# Designing a minibinder against a MerR family regulator

The target, a MerR family transcriptional regulator from Actinomycetota: MNTTGVLSSPARRQALADGYQAPELPPLAPELLRLLDLPTDLPDELSIAEVAAVTGLTAHTLRYYERIGLIKVARDESGYRVYDREALARVVFVTRLRLSDMPISTVTHYINLVNQGEQTAPERLLVMQEHRAMIQRRIREMTAALALTEYKIATYGGHCSP

The starting binder, 87 residues long: MRRRRKPFSEYTPEEREERRKRNLDFKAMLLFQMLGGDAFSEEQFEQLIRRTAEAFGMSESDVRDVFLKKRERMRKEHKEYKKKKKR

Predicted complex (target, then binder):
């Protein structure tokens, strides 16, 4: 996906900049707050294996995220990776973006915008608006899949013996 | 030196309370980052402080401290990122 040309449209950038200035934030919905659920006994520094366990990622994926610049990870005196709270927060953030099937190339682009500073907020808005549309489509698809599944459950439930 | 995690049952009440506070601070920091807090207007920044304090059972002062520290760290990271891009 080439979002740079689309995002660079003057009229589009202006409209998005105006929307960016909106004064009120949405409420903190329970669904949003659940994205913050993590074990309460986390240490201040985690090994790659501990981060993998907490986030559900593999160590391979965590090393990949580091290699492509999505996360920065310190090393201890022995050369082993050490994830502090900031590093864990970045991993969790990336994981939450990936939860809704945002392509890794889009995640990378978005993170680069964040790294560049607050002035990229209009471009970030465009990325998020496109992602909202994708999520809405996926919700409709999953709703239809659930309806089919429920129909089959009803169909086969008539064959259930005691 | 990285400290080995002891079983939760071995924590004193003081250690448990300190960990609970650190976890709330972490959740507040994570929320700020996830919502694009570096780009908030002043009004949005204040609004999120109040809502976060209510949602997490934190004081507004504690939430403000977390958000300010995170925003400052993000600004430092932006400067470091720009230095790498200068060649």
């Amino acid at each position: 996906m080439n979002t740079t040309g689309v995002l660079s449209s003057p009229a589009r950038r202006q409209a998005l900049a105006d929307g960016y200035q909106a004064p009120e934030l949405p409420p903190l919905a329970p669904e949003l707050l659940r994205l913050l659920d993590l074990p309460t006994d986390l240490p201040d520094e985690l090994s790659i294996a501990e981060v993998a366990a907490v986030t559900g990622l593999t160590a391979h994926t965590l090393r990949y995220y580091e290699r492509i610049g999505l996360i920065k990870v310190a090393r201890d005196e022995s050369g082993y990776r050490v994830y502090d709270r900031e590093a864990l927060a970045r991993v969790v953030f990336v994981t939450r973006l990936r939860l809704s099937d945002m392509p890794i190339s889009t995640v990378t682009h978005y993170i680069n915008l964040v790294n560049q500073g607050e002035q990229t907020a209009p471009e970030r808005l465009l990325v998020m608006q496109e992602h909202r549309a994708m999520i809405q489509r996926r919700i409709r698809e999953m709703t239809a899949a659930l309806a089919l599944t429920e129909y089959k459950i009803a169909t086969y439930g008539g064959h259930c013996s005691p | 030196m990285r400290r080995r995690r002891k079983p939760f049952s071995e924590y004193t009440p003081e250690e448990r309370e300190e960990r609970r506070k650190r976890n709330l601070d972490f959740k507040a920091m994570l929320l700020f980052q996830m919502l694009g807090g570096d780009a908030f207007s002043e009004e949005q920044f204040e609004q999120l402080i109040r809502r976060t304090a209510e949602a997490f059972g934190m004081s507004e002062s504690d939430v403000r401290d977390v958000f300010l520290k995170k925003r400052e760290r993000m600004r430092k990271e932006h400067k470091e990122y720009k230095k790498k891009k200068k060649r």

Let's begin with the site. The binder's first helix lies across a hydrophobic patch on the target that includes Leu36, Leu38, Ala89 and Phe93. Its second helix follows the target loop around Leu25, and its third reaches target Glu86 and the stretch from Val114 to Gly117.

Every structure and effect we discuss is a model's prediction, untested in the laboratory. We compare each variant with the parent sequence, meaning the best design so far.

## R73Y+H78Q

Our first variant, R73Y+H78Q, comes out ahead in the prediction. In the binder's third helix, Tyr73 still rests against target Glu86, though without arginine's salt bridge. Gln78 preserves histidine's hydrogen bond to the backbone of target Val114.

The gain may come from their neighbours: binder Glu77 no longer sits near the like charge of target Glu86, and binder Lys82 now bonds to the backbone of target Gln116. We cannot divide the credit, and both mutations enter the parent sequence.

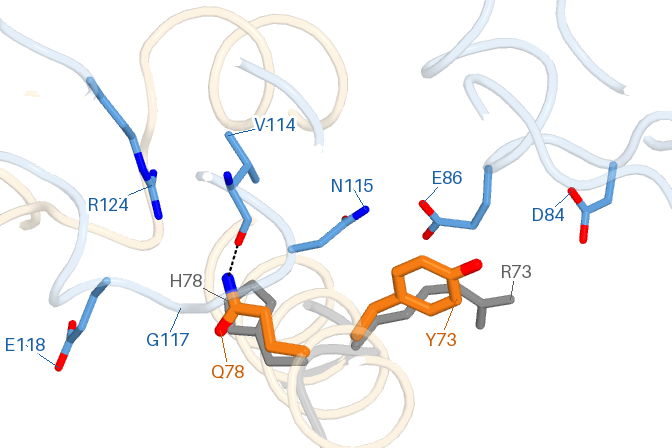
H78Q and R73Y near target Val114 and Glu86, with old side chains in gray, new ones in orange and target residues in blue. Only one of the repeated predictions is pictured each time, with dashes for its possible hydrogen bonds; the discussion ignores those that don't recur across predictions.

## R22Q+L30A+D38A+R51K

This combination is expected to hurt. Binder positions 22 and 38 give up salt bridges to target Asp44 and Arg124, and Ala30 is too short to fill leucine's place against target Leu36, Ala89 and Val92. Lys51 keeps the positive charge but loses arginine's hydrogen bonds to the backbone of target Leu25 and Pro26. Any of these losses could contribute, and the parent sequence stands.

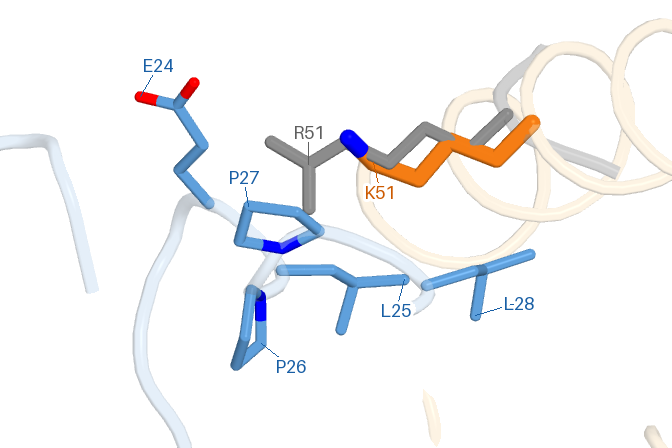
R51K beside the target segment from Glu24 to Leu28.

## R5L+Q33E+F40M+K82R

Together, these mutations are predicted to strengthen binding. In the first helix, Glu33 trades a hydrogen bond to the backbone of target Ala89 for a salt bridge with target Arg90, while staying against target Phe93. Arg82 keeps the bond to target Gln116 and also nestles against it. Met40 covers target Leu25 as phenylalanine did, and Leu5 lets go of target Pro43.

The new charge pair and the closer fit at Gln116 are plausible causes, though neither is isolated. All four mutations are carried forward.

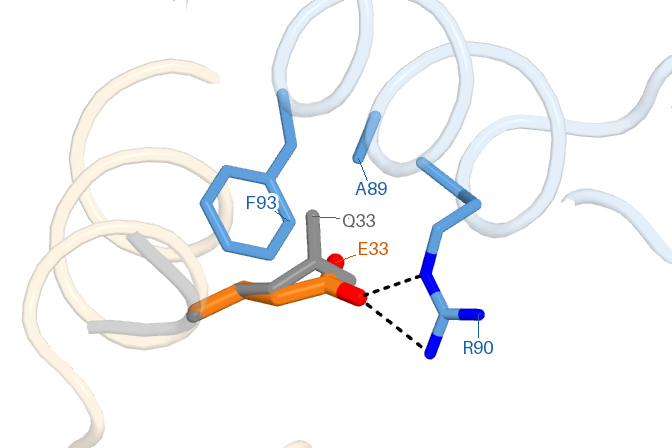
Q33E with target Ala89, Arg90 and Phe93.

## L5Y+M29V+M40D+Y81T

Here the variant falls far behind in the prediction. Binder Asp40 replaces a hydrophobic contact on target Leu25 with a negative charge near target Glu118, a likely repulsion. Val29 hardly reaches target Arg85 and Glu86, where methionine lay, and Thr81 loses tyrosine's hydrogen bond to target Asn112. Position 5 has no lasting contact either way. We keep the parent sequence.

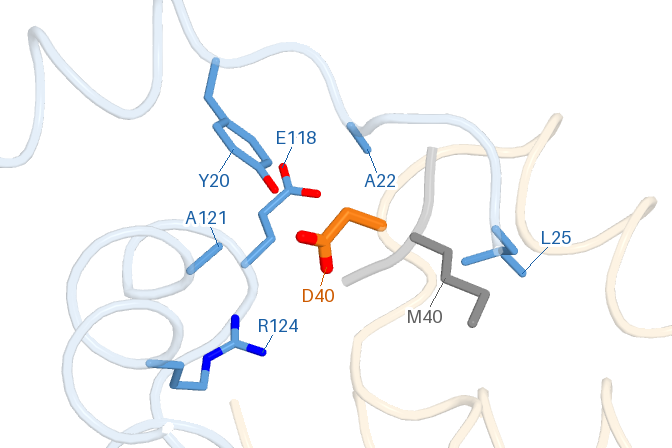
M40D with target residues including Leu25 and Glu118.

## L5M+F26I+D38R+R82K

This set is predicted to weaken binding sharply. The binder's Phe26 ring spans target Leu38, Arg85, Leu88 and Ala89, whereas the smaller, branched isoleucine holds only Arg85. Lys82 loses the hydrogen bond to target Gln116. Reversing the charge at binder position 38 switches its partner from target Arg124 to Glu118, and Met5 picks up target Pro43. These new contacts apparently cannot offset the losses, and nothing is kept.

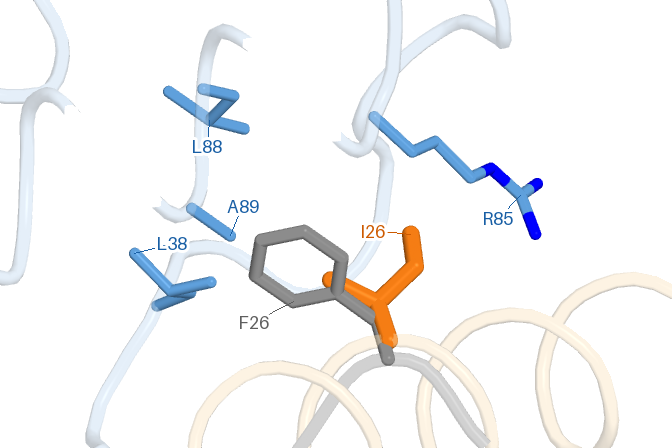
F26I among target Leu38, Arg85, Leu88 and Ala89.

## L5M+L30Y+L31V+L48G

These mutations are expected to hurt a great deal. Binder Tyr30 touches target Phe93 in place of Ala89, Val31 no longer reaches target Leu36, and Gly48 has no side chain to offer target Leu28. Met5 only grazes the target. Binder Met34 also slips off target Leu35 and Leu36, which suggests that the hydrophobic core of the interface fits less well. The parent sequence stays.

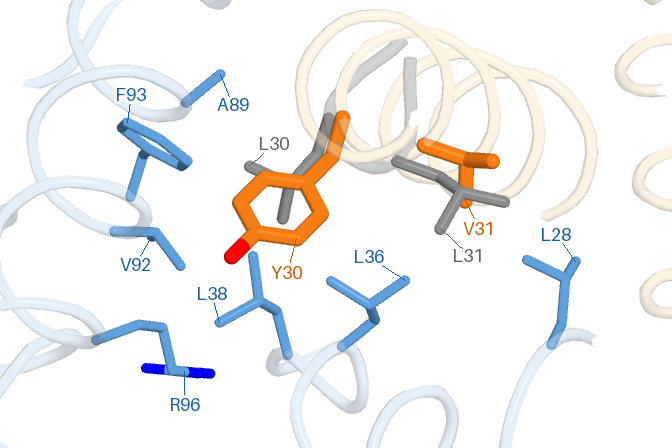
L30Y and L31V with target residues including Leu28, Leu36 and Phe93.

## N23A+F56L+K76R+K86G

The prediction comes out about level for this variant. Binder Ala23 rests on target Thr40 as asparagine did, and positions 76 and 86 have no stable contact before or after. Leu56 largely gives up phenylalanine's contact with target Leu36, while binder Ala55 gains one with target Leu33, perhaps compensating. With no clear gain, we leave the parent sequence alone.

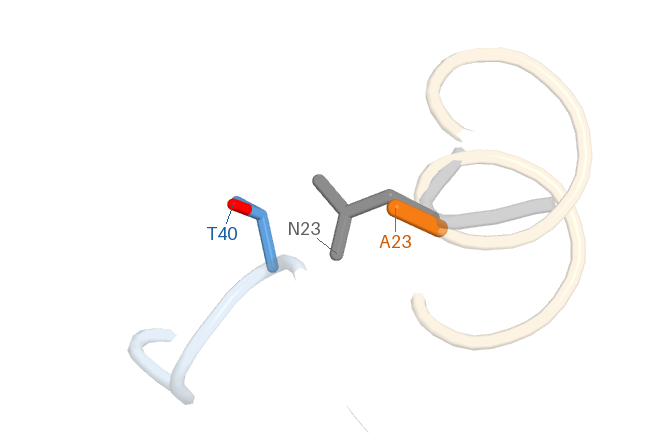
N23A next to target Thr40.

## L35Q+Q47W+R75E+R82E

Binding is predicted to weaken substantially with this group. In the binder's second helix, Trp47 leans on target Glu24 but loses glutamine's hydrogen bonds to that residue and to the backbone of target Leu25. Polar Gln35 withdraws from target Leu32, and Glu82 abandons target Gln116, whose backbone carbonyl needs a donor that glutamate lacks. Position 75 loses only a faint contact. None of these mutations is retained.

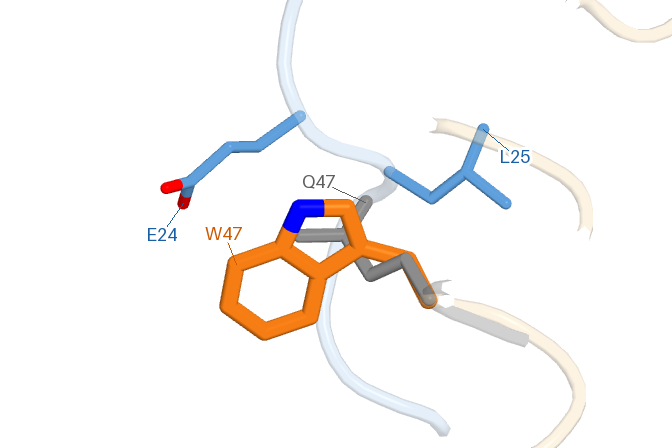
Q47W beside target Glu24 and Leu25.

## R2K+N23S

This pair leaves predicted binding essentially unchanged. Binder position 2 stays clear of the target, and Ser23 keeps the contact with target Thr40, so asparagine's amide seems dispensable. Binder Arg3 gains a salt bridge to target Glu50 without evident benefit, and the parent sequence remains.

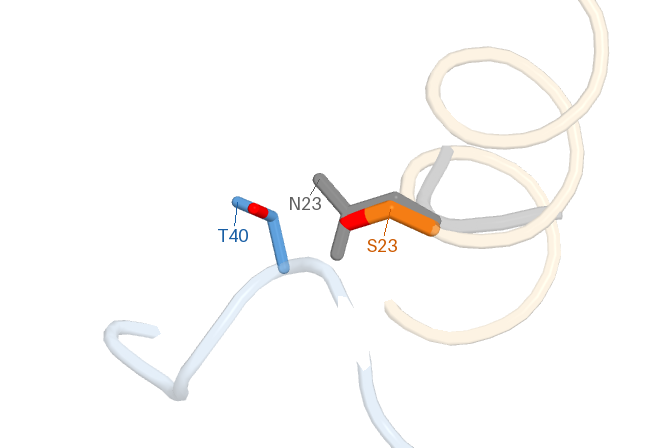
N23S alongside target Thr40.

## F26Y+L35R+Q47M+R82I

This variant comes out well behind in the prediction. Binder Tyr26 keeps phenylalanine's contacts and adds a hydrogen bond to the backbone of target Ala89, so the likelier trouble lies elsewhere. Arg35 puts a charge among the target's leucines and barely engages Leu32. Met47 and Ile82, both nonpolar, forfeit hydrogen bonds to the target loops around Leu25 and Gln116. We continue with the same parent sequence.

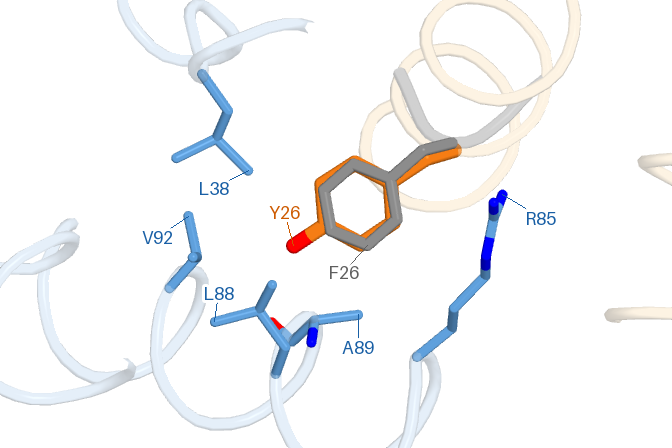
F26Y with target Leu38, Arg85, Leu88, Ala89 and Val92.

## L31Q+Q44W+K70E+Y73W

A large drop in binding is predicted here. At binder position 70, a salt bridge with target Glu86 becomes a meeting of negative charges. Trp44 lies on target Leu25 and Pro26 but loses glutamine's hydrogen bond to the backbone of target Pro23. Gln31 still touches target Leu28 and Leu36, probably a poor setting for an amide, while Trp73 keeps tyrosine's contact with Glu86. The variant is set aside.

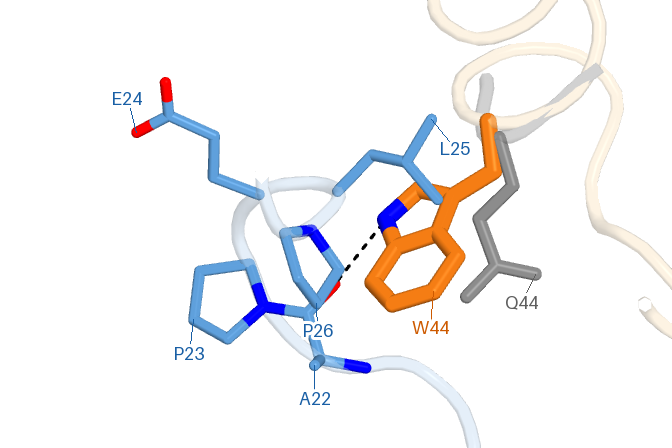
Q44W along the target loop from Ala22 to Pro26.

## L31A+R82F

This double mutation is expected to hurt. Binder Ala31 touches target Leu36 but falls short of Leu28. Phe82 still meets target Gln116, yet its ring cannot replace arginine's hydrogen bond, and nearby binder Gln78 loses its bond to target Val114. Either mutation could be responsible, and neither is kept.

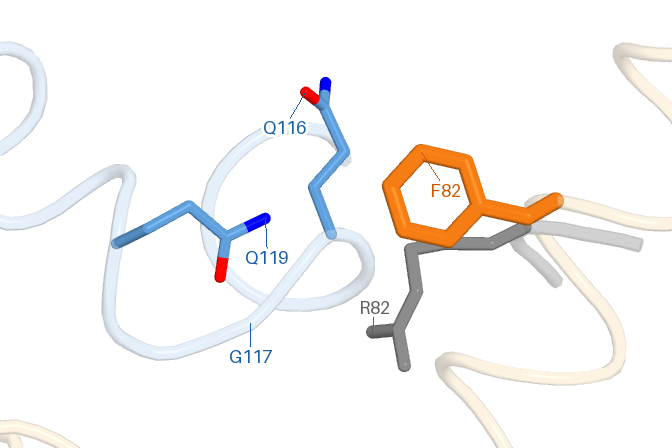
R82F near target Gln116, Gly117 and Gln119.

## F26K+L30Q+R75E+Q78R

The prediction puts this variant far behind. Binder Lys26 finds a salt bridge with target Asp44 and a hydrogen bond to target Leu42, but leaves target Leu38, Leu88 and Ala89. Gln30 retains only Ala89. Arg78 loses the bond to target Val114, and Glu75 makes no lasting contact. The new polar contacts seem a poor exchange for hydrophobic burial, and the parent sequence holds.

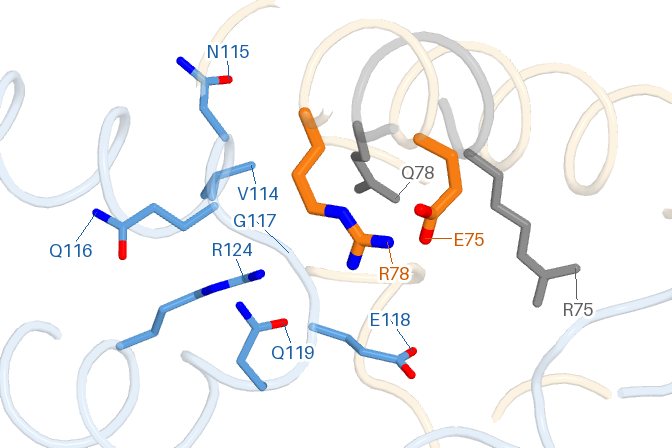
Q78R and R75E with the target stretch from Val114 to Gln119, and Arg124.

## R22S+E43S

These mutations are expected neither to help nor to hurt appreciably. Binder Arg22 pairs with target Asp44 but also sits near the positive charge of target Arg85. Serine gives up the attraction, escapes the repulsion and hydrogen-bonds to Arg85, plausibly an even trade. Position 43 loses just a glancing contact with target Gln21. The parent sequence is unchanged.

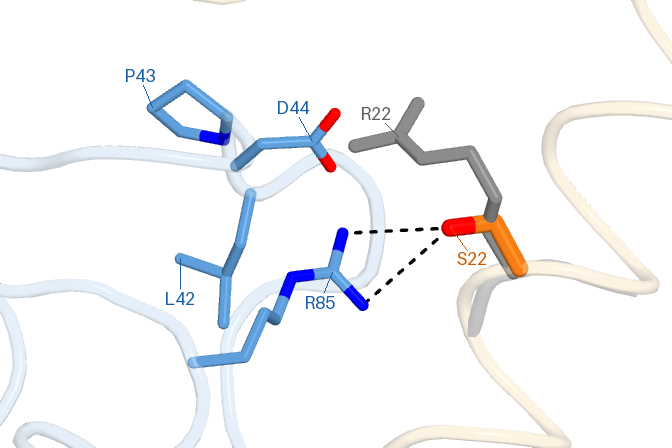
R22S with target Leu42, Pro43, Asp44 and Arg85.

## R2K+R16Q

Predicted binding stays about the same with this pair. Neither binder position engages the target consistently, before or after, which probably explains the indifference. We adopt neither mutation.

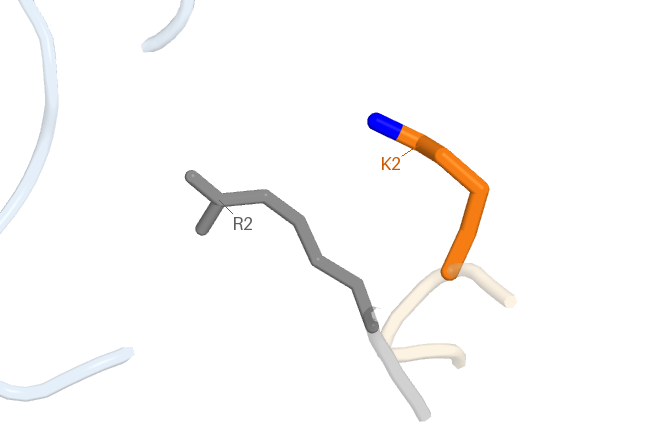
R2K, with no target residue close enough to be drawn.

## R2K+F8W

This variant roughly ties with the parent sequence in the prediction and does not replace it. In the binder's N-terminal loop, Lys2 merely brushes target Glu50, and the larger ring of Trp8 finds no more of a foothold than phenylalanine does.

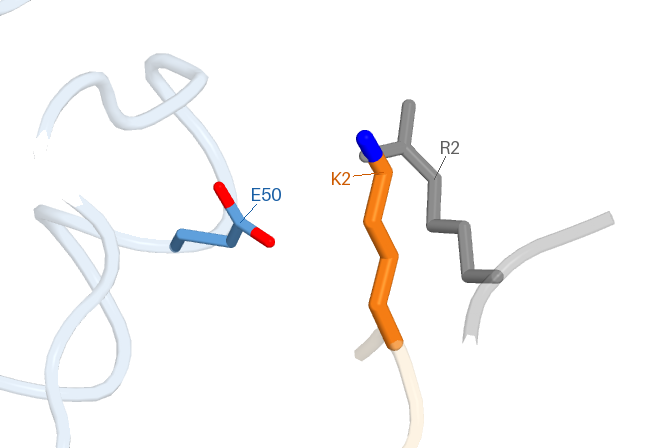
R2K near target Glu50, with the old binder laid onto the new pose.

## R22S+E72A

No real change in binding is predicted for this combination. Binder Ser22 again exchanges the salt bridge to target Asp44 for hydrogen bonds to target Arg85, supporting the idea of an even trade. Position 72, in the third helix, stays out of the interface. The parent sequence remains in place.

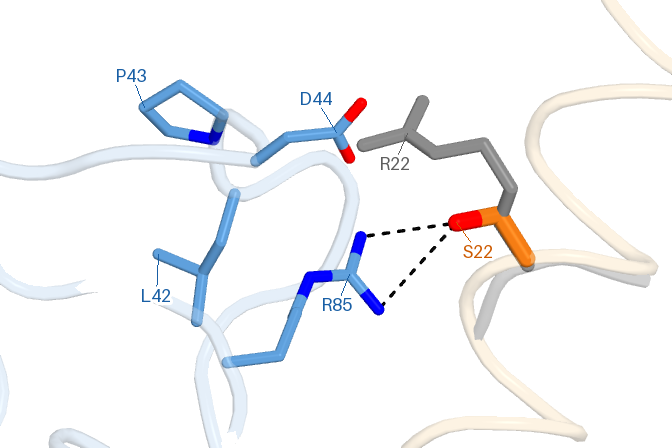
R22S near target Asp44 and Arg85.

## N23S+E43S

This pairing comes out roughly even in the prediction and is not carried forward. Binder Ser23 maintains the contact with target Thr40, while position 43 skims target Ala22 instead of Gln21. Both positions appear to tolerate a small side chain.

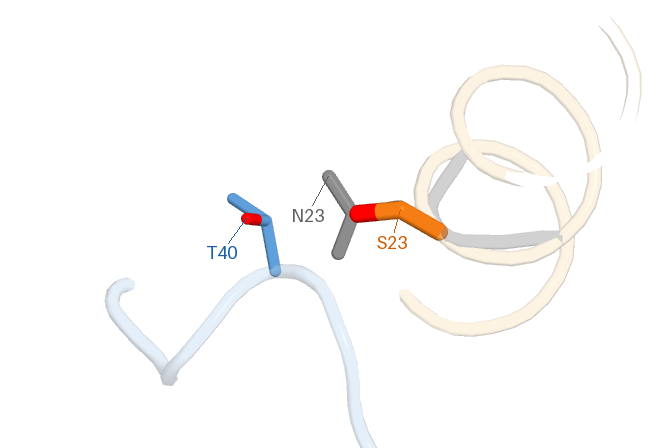
N23S beside target Thr40.

## What this target wants from a binder

The best design carries R5L+Q33E+F40M+R73Y+H78Q+K82R and comes out ahead of the start, with a confidently predicted interface.

Its sequence: MRRRLKPFSEYTPEEREERRKRNLDFKAMLLFEMLGGDAMSEEQFEQLIRRTAEAFGMSESDVRDVFLKKREYMRKEQKEYRKKKKR

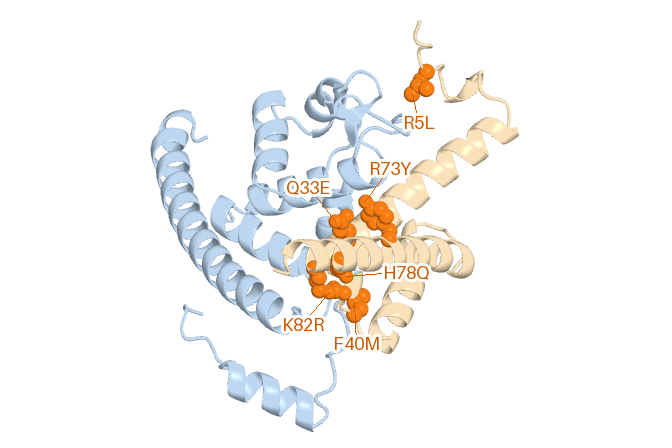
The final complex, with the target in pale blue, the binder in pale orange and side chains that differ from the start as orange spheres.

So what do we take away? Because the mutations come in groups, our lessons about single positions are inferences. The predictions favor a hydrophobic face on the binder's first helix: an aromatic ring at 26, leucines at 30, 31 and 35, and methionines at 29 and 34. Binder Met40 and Leu48 extend that surface over target Leu25 and Leu28.

Around this core, they favor side chains that hydrogen-bond to the target's loop backbone: binder Gln44, Gln47 and Arg51 along target Pro23 to Pro26, and binder Gln78 and Arg82 at target Val114 and Gln116. They also favor complementary charges, with binder Glu33, Asp38 and Lys70 facing target Arg90, Arg124 and Glu86. The binder's N-terminal loop and positions 22, 23 and 43 appear more forgiving.

The predictions argue against shrinking the core residues or making them polar, replacing the backbone-binding donors with hydrophobic groups, and placing acids beside target Glu86 or Glu118.